# Tuning a minibinder against 6-carboxy-5,6,7,8-tetrahydropterin synthase

The target is 6-carboxy-5,6,7,8-tetrahydropterin synthase from Macrococcus, or possibly one domain of it.

Target sequence: MNPLEHIQQPQQTSYYQKDILLNLSFTFTTTNRIFFPKGKHKDLFNHNYKFDLSIKSPVDTYGLAIDFYQIERDYNEKIAPQLNAPILNESLPEMNTTVENIAYFIWEQFENILDQTSTVQTLTLYETAHHSVSLNKDMMQ

Starting minibinder, 66 residues: RRKKWEKNDEYYRAIIALAEDDLADAKAGAGSGLYPQDYEIEQLEEGLANLRAEYREYQAEQRRRQ

Modelled complex:
Amino acid sequence: MNPLEHIQQPQQTSYYQKDILLNLSFTFTTTNRIFFPKGKHKDLFNHNYKFDLSIKSPVDTYGLAIDFYQIERDYNEKIAPQLNAPILNESLPEMNTTVENIAYFIWEQFENILDQTSTVQTLTLYETAHHSVSLNKDMMQ
Amino acid sequence: RRKKWEKNDEYYRAIIALAEDDLADAKAGAGSGLYPQDYEIEQLEEGLANLRAEYREYQAEQRRRQ
């Protein structure tokens, strides 16, 4: 007995046609040297980073926003290899690889891979469970 | 000229040695001075443990390919 066999496509497939925020979470692991004034540095060895990302997307006539799995595939193919490098300093652009600058980099990478219907709205990058930075669209304009 | 590091035996030996030196410095009170000592030591110990585990996995994989 198939309890879903009687379910037919409804005549009305939408409820609203408004924008929505998609929320995604990602991790990466790398070794990173961070520089400070007076010739000082800090090394993070095999360090786990986590970030949360919100993307604004329209909802179509079937009640569908952009595909989470497509975003995840694009991240894994185009962004993750740069972040998961054996040494982060060698992979990223010439900059001090602070949590702030890594957040700017990730934001820019996602903006470059999203189509014109979708925009990054917020990004929160955790250096540790206790220390994080956040970006929003007003800051990046 | 300078090649990017790859995760080979030389990489693991070099990066583990550096992490061990940094941990020793932090425990001796000569660490970075940028964070409380307990926090710095905890971060270095976690990173070193993860590096050693990853190196062990790398060595096991190399043996399987022989």

The site spans strands and loops. Both binder helices meet the target loop carrying F45 and N46, while the binder's N-terminal loop lies against target P86, I87 and E90. All structures and binding effects here are computed, not measured. Each variant is built on the best design so far, the incumbent, and compared with it.

## Variant 1: K7M + L18K

Carrying K7M + L18K, the modelled complex appears far less stable than the starting one. Binder K7 originally rests on target P86, and L18, in helix 1, on target F45. The variant has no reliable placement. Putting a charge against a phenyl ring is plausibly costly, but either mutation could be responsible.

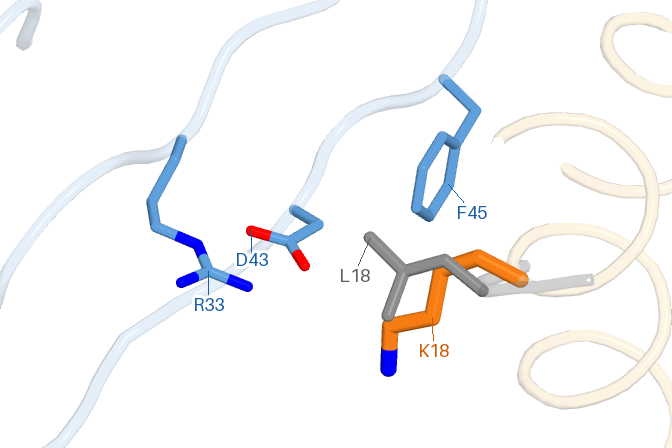
L18K near target R33, D43 and F45, with the old side chain gray, the new one orange and target residues blue. In every panel, a dashed line is a polar contact in that particular model; the text counts only contacts that most of the models share.

## Variant 2: W5M + L51V

With W5M + L51V, the predicted hold on the target is far looser. Binder W5 covers target I87 and E90, while L51, in helix 2, meets target F45 and N46. Both replacements are smaller and may leave gaps, though the new pose is too uncertain to tell.

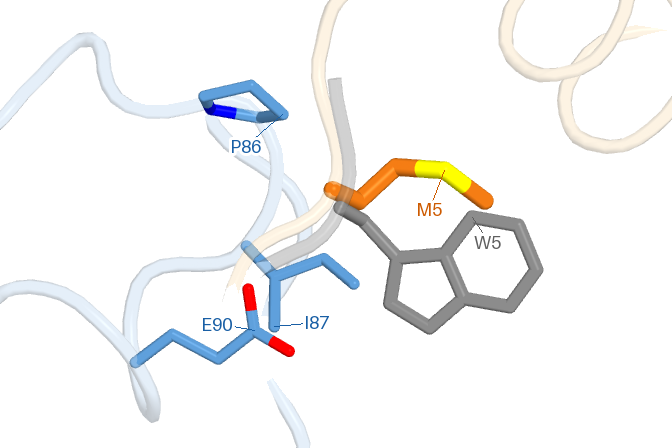
W5M beside target P86, I87 and E90.

## Variant 3: N50T

The complex bearing N50T is predicted to be tighter. In helix 2, asparagine simply leans on target N46, whereas threonine hydrogen-bonds to it. The short side chain probably holds its hydroxyl at a good distance from that amide. N50T is carried forward in the new incumbent.

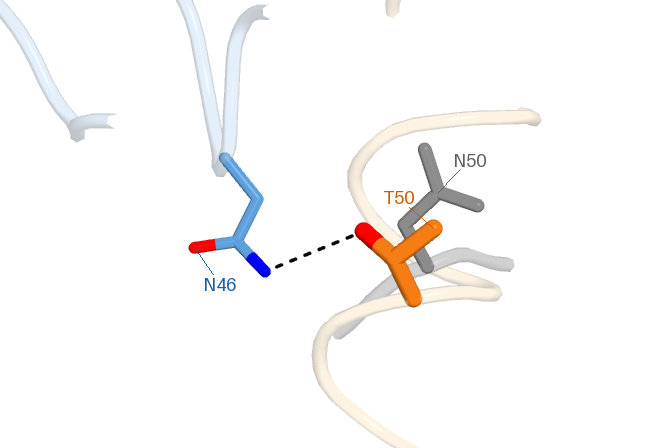
N50T next to target N46.

## Variant 4: D22Q

Swap in D22Q and you get a weaker predicted binder. Binder D22, in helix 1, touches target F45 and sits near the like charge of target D43. Glutamine keeps the ring contact and hydrogen-bonds to the D43 backbone, which looks attractive locally.

Elsewhere, binder Y39 gains a hydrogen bond to target H131, but binder T50 loses its bond to target N46, and binder Y11 and L44 leave target I87 and F45, respectively. Those losses may outweigh the gains.

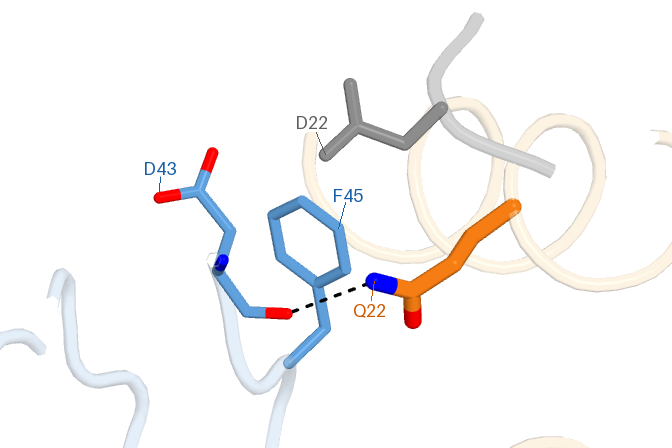
D22Q with target D43 and F45.

## Variant 5: K7M

The computed binding call for K7M is a large loss. Lysine lies against target P86, and with methionine no dependable pose emerges. Since methionine offers similar length and hydrophobic surface, the charged tip may be what matters. This mutation could be enough to explain variant 1, leaving L18K unresolved.

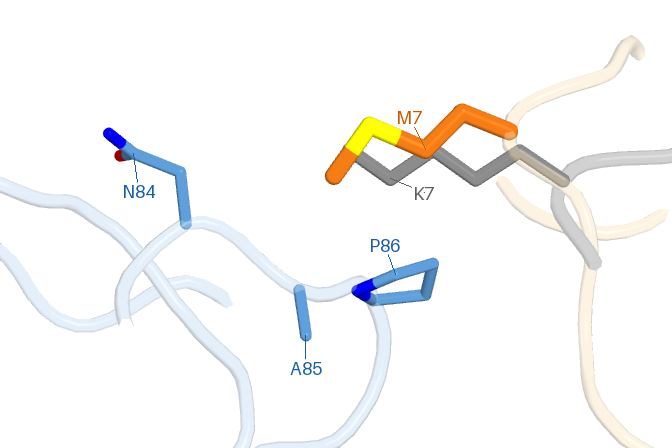
K7M alongside target N84, A85 and P86.

## Variant 6: I15L + L18Y

If you make I15L + L18Y in helix 1, predicted binding goes down sharply. Binder I15 reaches target T31 and F45, but leucine reaches only T31. Tyrosine at 18 still meets target F45.

Binder W5 and Y11 stop packing against target E90 and I87, respectively, although binder Y39 gains a hydrogen bond to target H131 and binder D22 escapes the nearby charge of target D43. The new shapes may seat the helix less well.

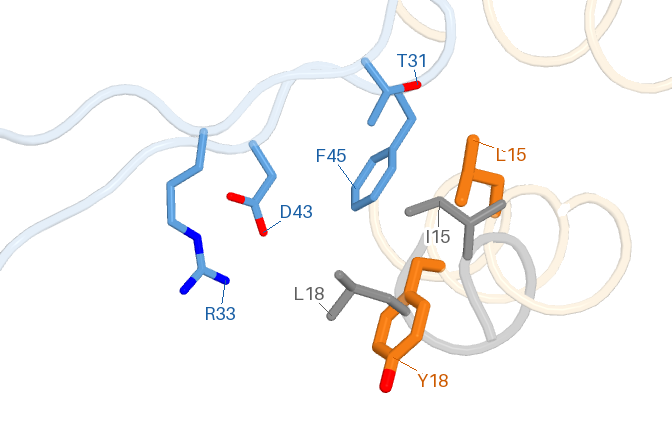
I15L + L18Y among target T31, R33, D43 and F45.

## Variant 7: W5R + I15V

Carrying W5R + I15V, the modelled complex appears more stable than the incumbent. Arginine keeps tryptophan's packing against target I87 and E90, adds P86, and forms a salt bridge to E90 in place of a backbone hydrogen bond. Its hydrocarbon stem and positive tip seem suited to a hydrophobic patch bordered by an acid.

The smaller V15 loses target T31 and only grazes F45. Binder K4 lets go of target E90, and binder D22 settles against target D43. Both mutations join N50T in the incumbent.

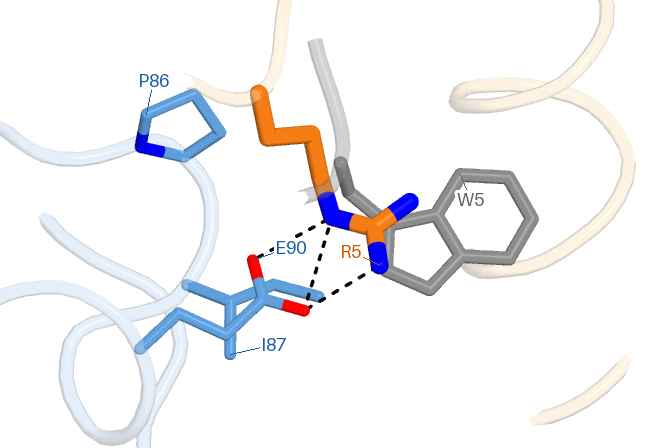
W5R facing target P86, I87 and E90.

## Variant 8: G47Y + L51I

Change helix 2 with G47Y + L51I, and the expected hold is much looser. Binder G47 just brushes target F45 and N46, while L51 sits against both. No trustworthy pose remains. Tyrosine may not fit where glycine was, and branching near the backbone may spoil the fit at 51, but these effects cannot be separated.

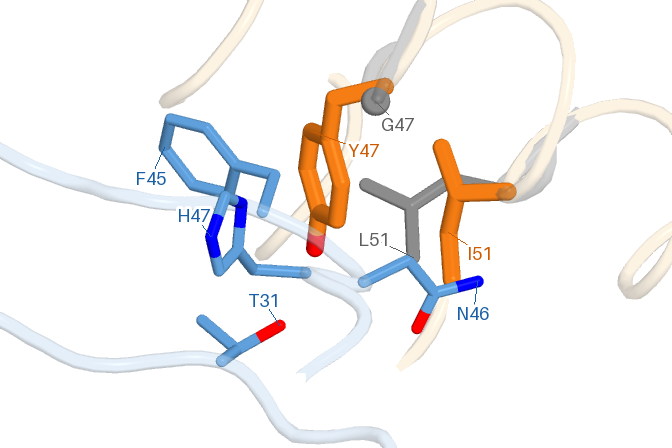
G47Y + L51I laid onto the earlier pose, near target T31, F45, N46 and H47.

## Variant 9: D22Q + T50N

The complex bearing D22Q + T50N is predicted to be far looser. Glutamine again bonds to the backbone of target D43 and touches F45, while the restored asparagine loses the bond to target N46 and only skims N48.

The binder shifts: its K7 gains hydrogen bonds to target N46 and the T29 backbone, and its Y11 to target T31. However, binder R5 stops packing against target I87 and E90, and binder L44 leaves target F45. New hydrogen bonds apparently do not repay the lost contacts.

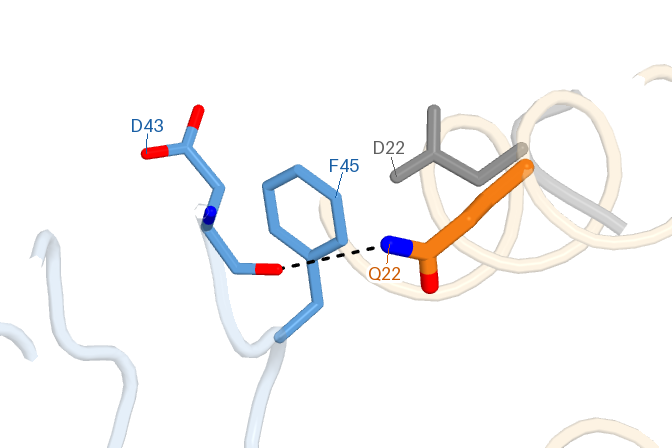
D22Q near target D43 and F45, with the old binder laid onto the new pose.

## Variant 10: R5W

Swap in R5W and the binder ends up much weaker in the prediction, with no settled pose. Tryptophan cannot make arginine's salt bridge to target E90. Because V15 stays, this reversal points to arginine as the source of variant 7's gain and suggests that I15V is no help alone.

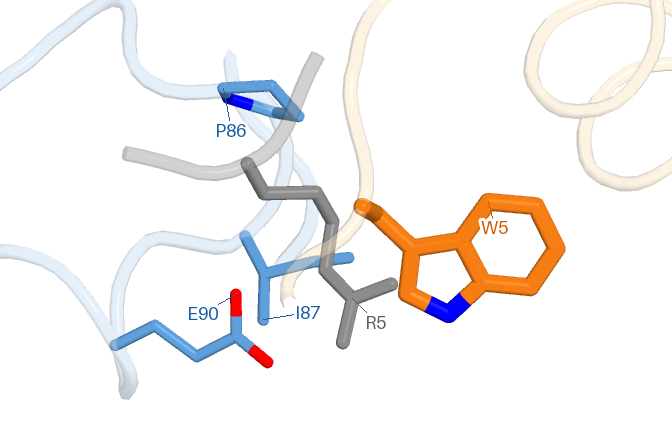
R5W beside target P86, I87 and E90.

## Variant 11: R5W + K7Y

The computed call for R5W + K7Y is a large loss. The binder loop gives up two flexible, positive side chains that met target P86, one also pairing with target E90. The aromatic replacements yield no credible placement, and R5W alone could account for that.

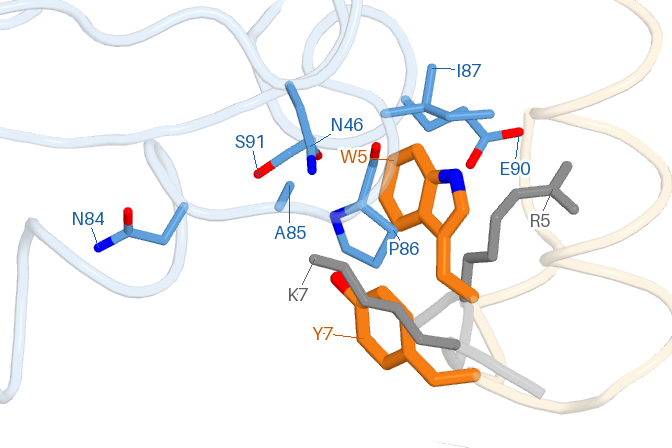
R5W + K7Y laid onto the earlier pose, with target residues including N46, P86, I87 and E90.

## Variant 12: K7Y + T50H

If you make K7Y + T50H, predicted binding drops steeply. These replace the lysine on target P86 and the threonine bonded to target N46. Histidine can hydrogen-bond, but its ring may not match threonine's geometry. Without a reliable pose, the blame cannot be divided.

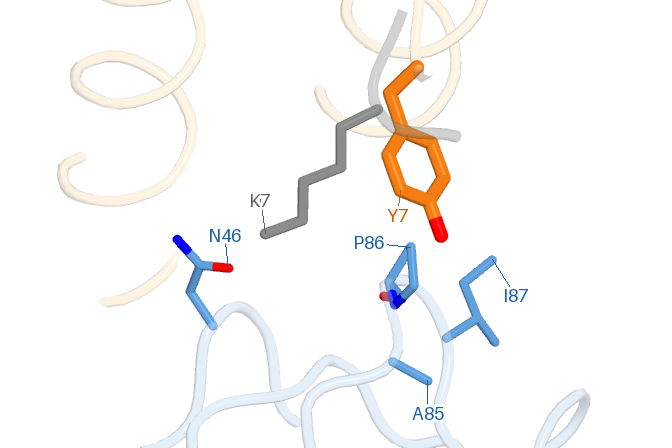
K7Y laid onto the earlier pose, by target N46, A85, P86 and I87.

## Variant 13: R5M + A19I

Carrying R5M + A19I, the modelled complex appears far less stable, and its arrangement is uncertain. Methionine mimics arginine's stem but offers no charge to target E90. In helix 1, A19 already touches target F45, so isoleucine may crowd the ring. Either could explain the result.

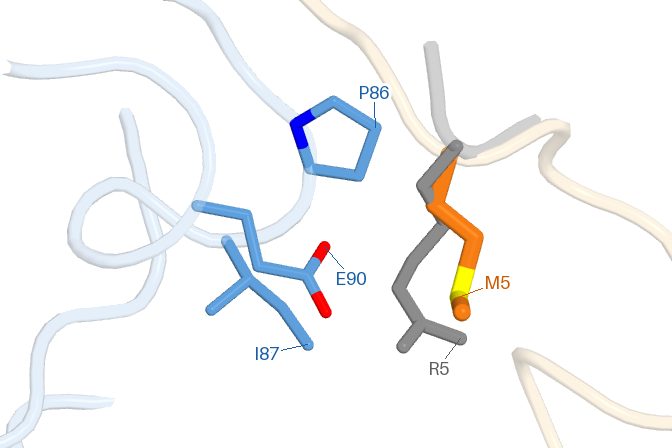
R5M laid onto the earlier pose, near target P86, I87 and E90.

## Variant 14: S32T

With S32T, the predicted hold is far looser. Neither serine nor threonine makes a lasting target contact from this binder loop, yet the pose moves. The contacts do not explain this result.

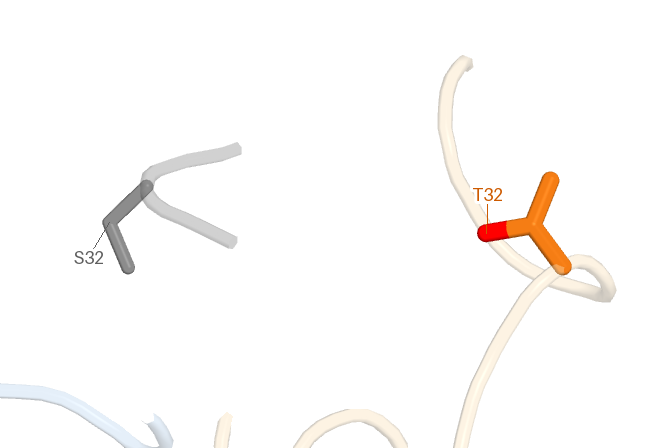
S32T with the old binder laid onto the new pose and no target residue close enough to draw.

## Variant 15: E6K + D22Q

The complex bearing E6K + D22Q is expected to be much looser, and no clear pose emerges. Binder E6 has no consistent target contact, whereas D22 lies against target D43 and F45. D22Q was unfavorable alone in an earlier background, and the charge reversal in the loop may add to the cost.

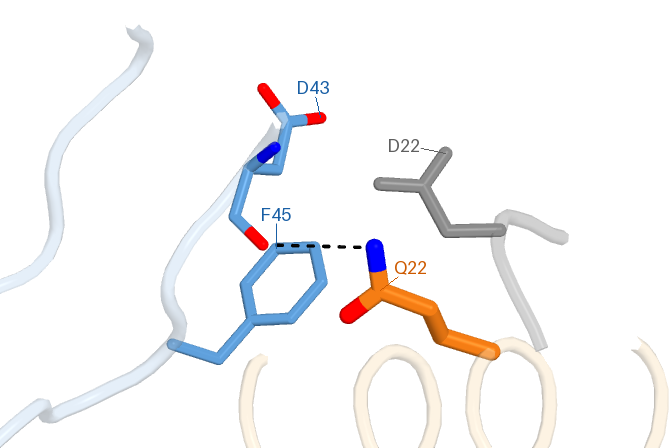
D22Q beside target D43 and F45.

## Variant 16: K7Y

Swap in K7Y and the result is a far weaker predicted binder. Aromatic rings often stack well on proline, yet replacing the lysine against target P86 leaves no convincing pose. As with methionine, losing the charge may be the problem. K7Y alone could also explain variant 12.

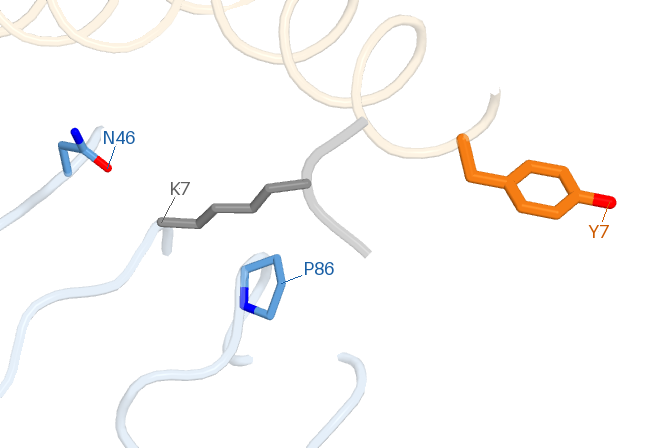
K7Y laid onto the earlier pose, next to target N46 and P86.

## What this target wants from a binder

The best design is variant 7, carrying W5R + I15V + N50T. It is predicted to bind far better than the start, with a confidently modelled interface.

Final sequence: RRKKREKNDEYYRAVIALAEDDLADAKAGAGSGLYPQDYEIEQLEEGLATLRAEYREYQAEQRRRQ

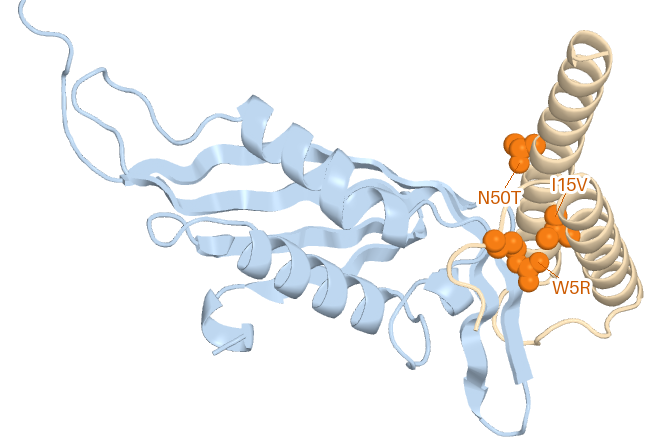
The final complex, with the target pale blue, the binder pale orange and the side chains changed by W5R + I15V + N50T as orange spheres.

At target P86, I87 and E90, the predictions favor long, positive side chains: binder R5 for packing and a salt bridge, and K7 against the proline. Binder Y11 adds packing and a hydrogen bond to that proline's backbone.

Around target F45, they favor keeping the aliphatic cluster of binder L18, A19, L44 and L51, with D22 alongside. Target N46 suits hydrogen-bonding partners, here binder T50 and E54. At the edges, binder Y35, Y39 and Q43 rest on target K42, H130 and L44, respectively.

The predictions argue against uncharged replacements at binder positions 5 and 7, threonine at 32, and glutamine at 22, even though it removes an apparent repulsion. Reshaping the residues around target F45 also looks risky, although that evidence comes only from paired mutations.